User: The target is thioredoxin: MLVHPVKDETFREEVLNHNLPVLVDFWAPWCGPCRMVSSIVDQVAEEYAASIKVVKVNTDENPSTASEYGIRSIPTLMIFKDGQRVDTVIGAVPRTTLSNTLSKYIK
The starting antibody Fv is: VH: QVQLVQSGAEVKKPGSSVKVSCKASGYTSTGSSTSWVRQAPGQGLEYLGIIIMLTGITNYNEKFKGRVTITADKSTSTAYMELSSLRSEDTAVYYCARYYVDTGLGDIDPHVWGQGTMVTVSS VL: DVVMTQSPLSLPVTLGQPASISCRSSQSLWSYDGETYLYWFQQRPGQSPRRLIYKVSNRASGVPDRFSGSGSGTDFTLKISRVEAEDVGVYYCMQMGHIPPTFGQGTKLEIK

Reply: Every structure and effect on binding described here is computed, not measured.

User: Numbering each chain sequentially and leaving target residues unprefixed, what does H:L54→V + L:D33→S do? The leucine touches P63 and S67, the aspartate W27 and K56.

Reply: This variant is predicted to bind far worse. The complex cannot be modelled reliably, so contacts cannot show which replacement is responsible.

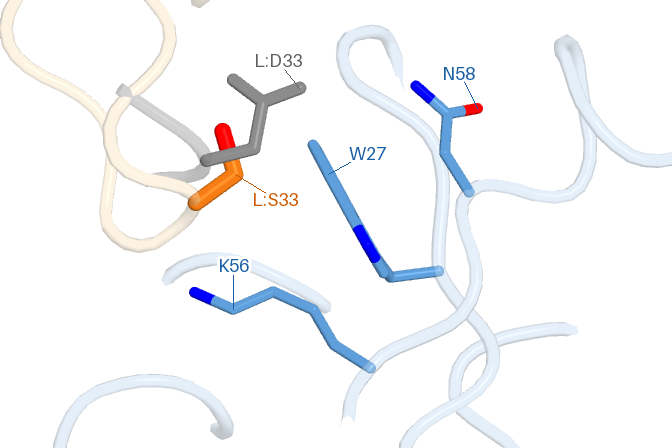
L:D33→S near W27, K56 and N58, with the old side chain gray, the new one orange and target residues blue. Only one of the repeated predictions is pictured each time, with dashes for its possible hydrogen bonds; the text goes by what most predictions agree on, which may be fewer bonds.

User: H:I52 rests against W30 and T59. What about H:I52→L?

Reply: It underperforms badly in silico, with no dependable binding geometry. Leucine matches isoleucine in size, so branching probably matters here.

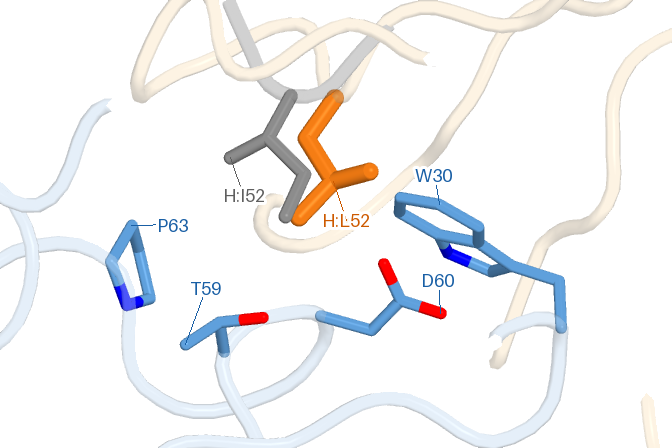
H:I52→L beside target W30, T59, D60 and P63.

User: And L:I99→S, where isoleucine contacts W30, C31 and G32?

Reply: Predicted affinity increases sharply, making this the baseline. Serine hydrogen-bonds to the W30 backbone. L:P101 now meets W30 and H:Y99 bonds to the D60 backbone, while H:I57 leaves W30 and L:Y32 loses hydrogen bonds. A small polar residue may let this target loop settle differently.

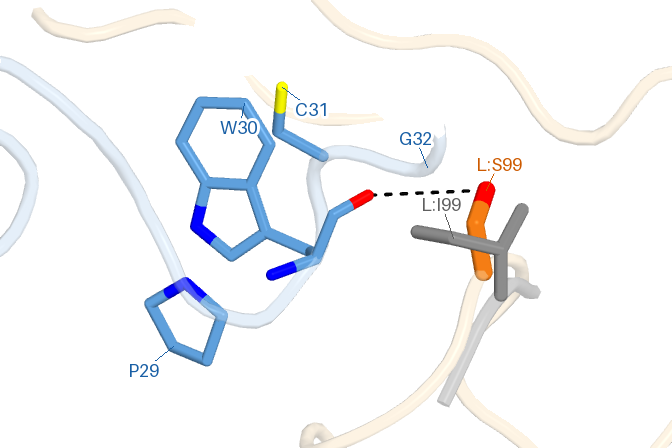
L:I99→S with target P29, W30, C31 and G32.

User: H:S33 hydrogen-bonds to D60. How does H:S33→K fare?

Reply: Predicted binding is much worse, and no reliable placement emerges. Although its charge complements D60, lysine is probably too long for this space.

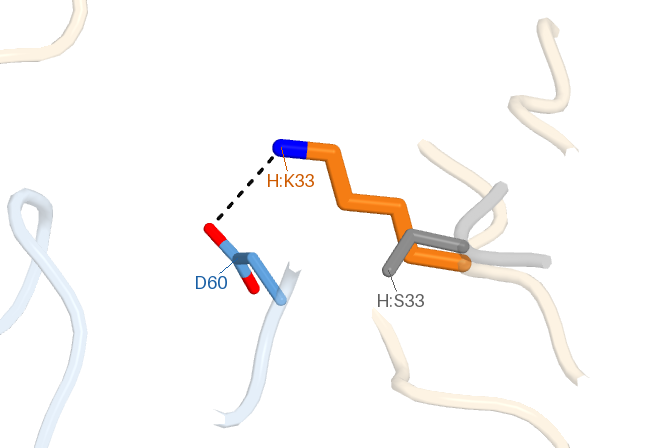
H:S33→K next to target D60.

User: What about H:G31→R + L:W30→L? The glycine only grazes P63, as the binder's tryptophan does R35.

Reply: The pair outperforms the baseline in silico and is carried forward. H:R31 forms a salt bridge with D8, lies against P63 and hydrogen-bonds to S64, although H:Y99 loses its bonds to D60. L:L30 makes no lasting contact. Arginine's reach plausibly helps, but neither replacement is tested alone.

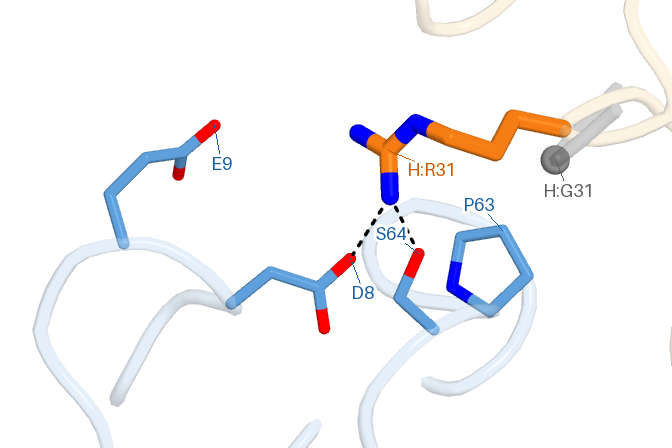
H:G31→R among target D8, E9, P63 and S64.

User: H:L54 touches P63 and S67, and L:Y37 touches P29. What follows from H:L54→V + L:Y37→R?

Reply: Predicted affinity decreases. Both positions keep those partners and L:R37 adds a salt bridge to E61, but H:R31 loses its S64 bond. Both variants containing H:V54 fall behind, so valine may fill the site less well, though its effect is never isolated.

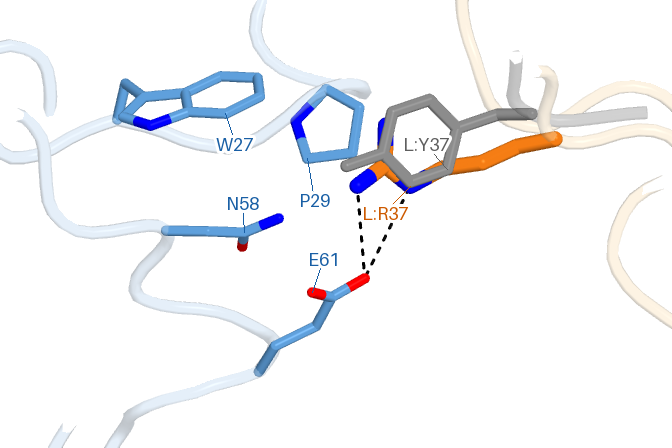
L:Y37→R near target W27, P29, N58 and E61.

User: H:I57 sits against I71, R72 and I74. What does H:I57→F do?

Reply: It is predicted to bind far worse. Phenylalanine keeps those neighbors and adds T59, A66 and S73, so the contacts do not explain the drop. The rigid ring may crowd this loop.

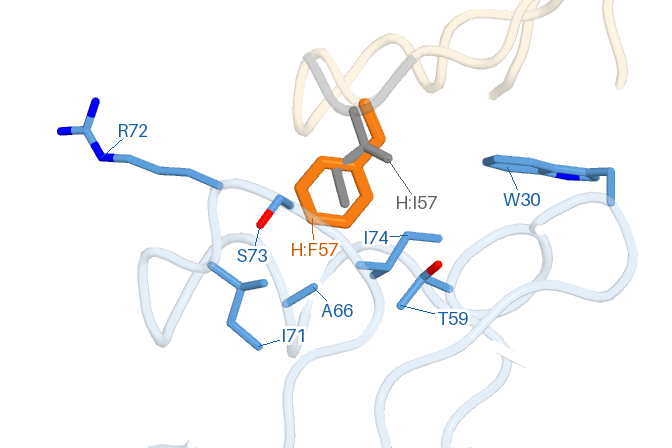
H:I57→F with target T59, A66 and I71 through I74.

User: And H:V101→L + L:Y32→R? The valine contacts E61 and P63, the tyrosine W27, R35, S38 and K56.

Reply: This variant underperforms in silico. Leucine keeps valine's partners. L:R32 retains S38, bonds through its backbone to K56 and pairs with D42, but leaves W27 and R35. Hydrogen bonds from H:S33 to D60 and L:G97 to R35 also disappear, and these losses may outweigh the new salt bridge.

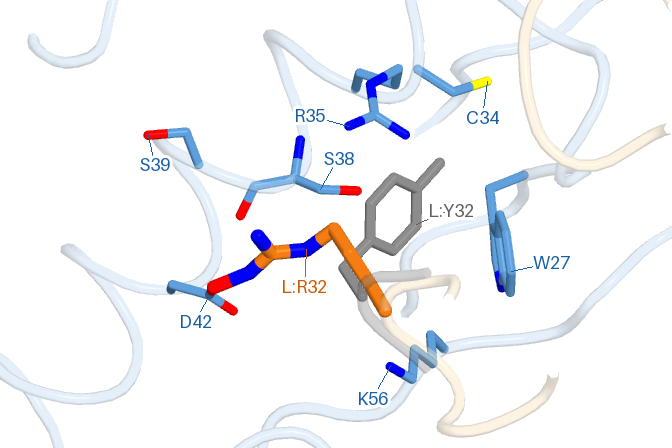
L:Y32→R among target W27, R35, S38, D42 and K56.

User: H:Y99, in CDR-H3, only brushes E61. What happens with H:Y99→R?

Reply: Predicted affinity increases, and the replacement joins the baseline. Arginine forms a salt bridge with D60 and hydrogen-bonds to its backbone, while H:N59 gains a bond to the W30 backbone. A long, positive side chain appears to suit this acidic loop.

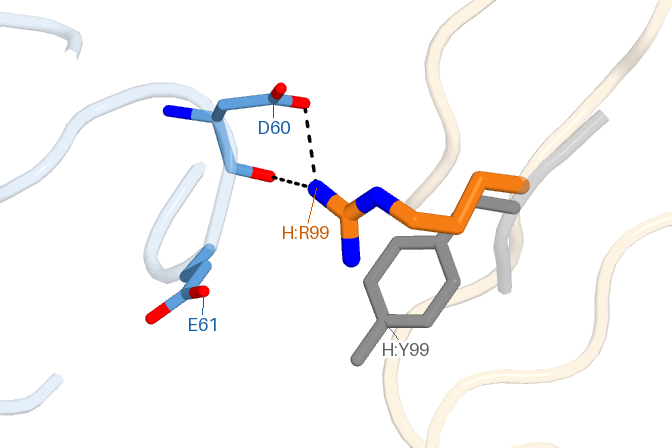
H:Y99→R beside target D60 and E61.

User: H:R31 engages D8, P63 and S64, whereas H:I108 has no stable target partner. How does H:R31→K + H:I108→T compare?

Reply: Predicted binding is about the same, so the baseline stays. Lysine keeps only P63, threonine remains unengaged, and H:V101 loses P63. The D8 and S64 interactions therefore seem dispensable, unless threonine compensates indirectly.

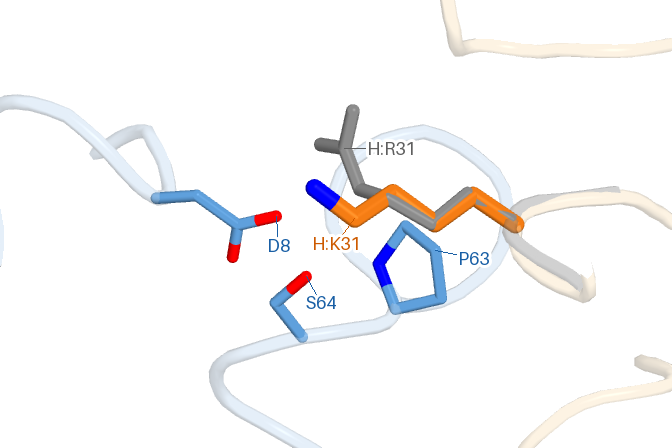
H:R31→K near target D8, P63 and S64.

User: What about L:Y32→R alone? The tyrosine now lies against W27, R35 and S38, its backbone bonding to K56.

Reply: It performs comparably in silico and is not kept. Arginine preserves only the S38 contact and the K56 bond, so the ring appears optional. That points toward H:V101→L in the earlier pair, although the baseline has since changed.

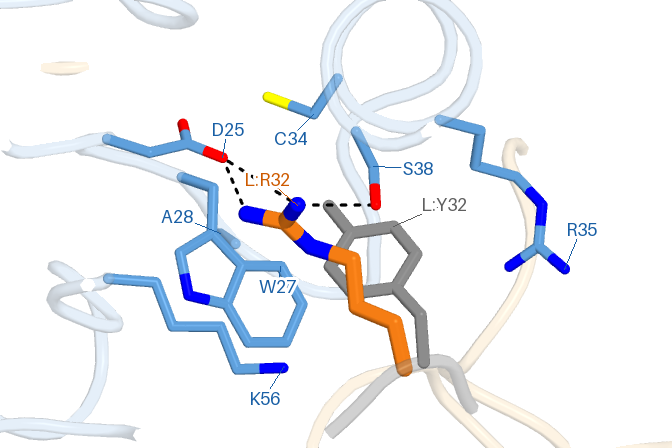
L:Y32→R with target W27, R35, S38 and K56.

User: L:Y37 touches P29, and L:P101 touches W30. What does L:Y37→F + L:P101→F give?

Reply: Predicted affinity decreases steeply. Each phenylalanine keeps its predecessor's partner, but L:M96 and H:N59 lose interactions with W30, and H:R99 loses its bond to the D60 backbone. New salt bridges to E9 and E61 do not compensate. Extra bulk beside W30 may be responsible, though the missing tyrosine hydroxyl could also matter.

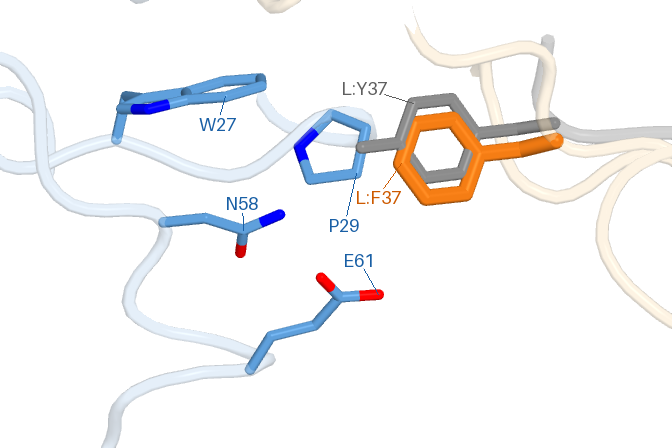
L:Y37→F near target W27, P29, N58 and E61.

User: And L:H98→Y, where histidine makes only glancing contact with P29 and R35?

Reply: Predicted affinity is essentially unchanged, and histidine stays. Tyrosine leans on R35 and hydrogen-bonds to it, perhaps merely replacing interactions that arginine would have with water.

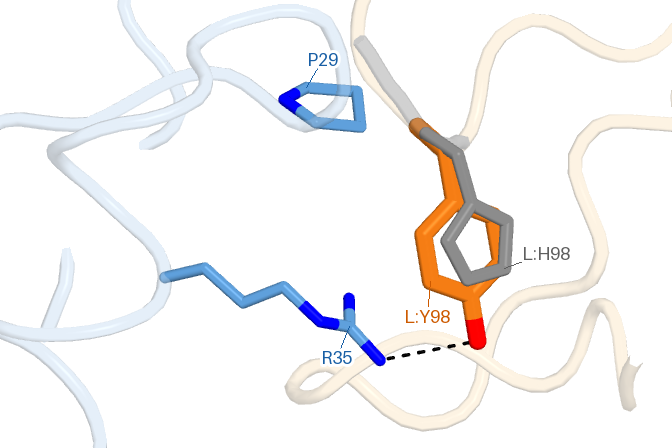
L:H98→Y beside target P29 and R35.

User: H:I50 rests on W30. How does H:I50→Y fare?

Reply: It underperforms by a wide margin in silico. Tyrosine touches W30 and hydrogen-bonds to D60, but H:S33 loses its own D60 bond and H:I52 loses both W30 and D60. The larger residue seems to displace well-fitted neighbors.

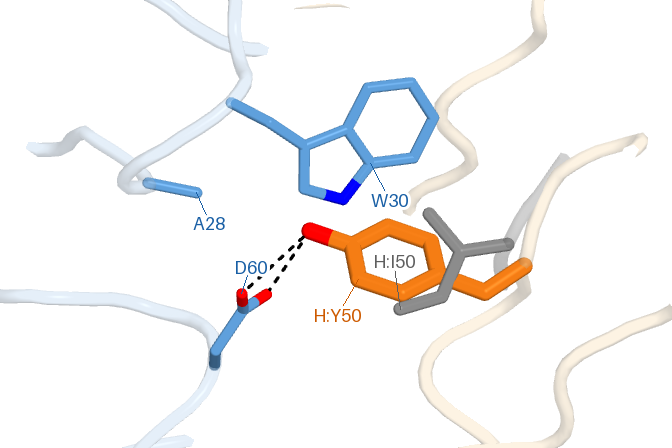
H:I50→Y with target A28, W30 and D60.

User: H:T55 contacts A66 and S67, and its backbone bonds to R72. What about H:T55→W?

Reply: The variant is predicted to bind much worse. Tryptophan spreads across T59, A66, I71 and R72, but the S67 contact and backbone bond vanish, and H:I52 leaves D60. Its bulk probably shifts CDR-H2.

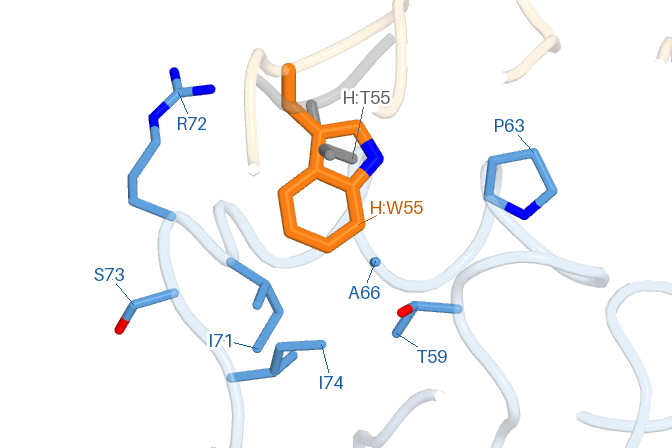
H:T55→W among target T59, A66, I71 and R72.

User: Which design ranks highest overall?

Reply: The one carrying L:I99→S + H:G31→R + L:W30→L + H:Y99→R, which is predicted to bind far better than the start, with a confidently modelled interface.

Its sequence is: VH: QVQLVQSGAEVKKPGSSVKVSCKASGYTSTRSSTSWVRQAPGQGLEYLGIIIMLTGITNYNEKFKGRVTITADKSTSTAYMELSSLRSEDTAVYYCARRYVDTGLGDIDPHVWGQGTMVTVSS VL: DVVMTQSPLSLPVTLGQPASISCRSSQSLLSYDGETYLYWFQQRPGQSPRRLIYKVSNRASGVPDRFSGSGSGTDFTLKISRVEAEDVGVYYCMQMGHSPPTFGQGTKLEIK

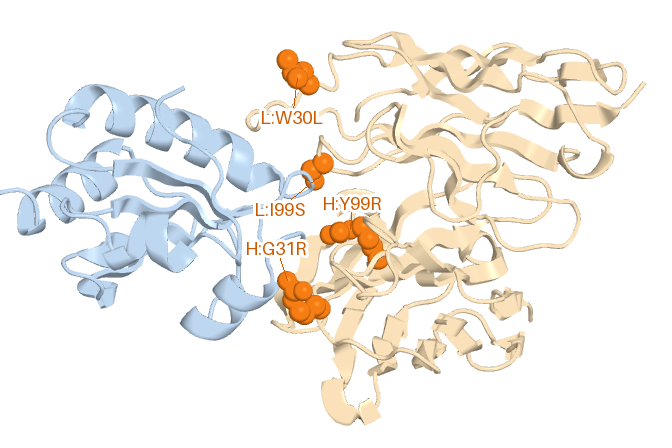
The final complex, with thioredoxin pale blue, the binder pale orange and side chains that differ from the start as orange spheres.

User: What does this target want from a binder?

Reply: The predictions favor moderately sized nonpolar side chains around target W30, supplied by H:I50, H:I52, L:M96 and L:P101, with a small polar residue nearby at L:99. Target D60 is best served by a short hydrogen-bond donor at H:33 and arginine at H:99. Either arginine or lysine appears acceptable at H:31, beside P63. The surface from P63 to I74 suits the existing H:L54, H:T55 and H:I57, while L:32 and L:98 tolerate some change.

The predictions argue against aromatic bulk at H:50, H:55 and H:57, leucine at H:52 and lysine at H:33. Preserving the fit around W30 and D60 seems to matter more than adding contacts.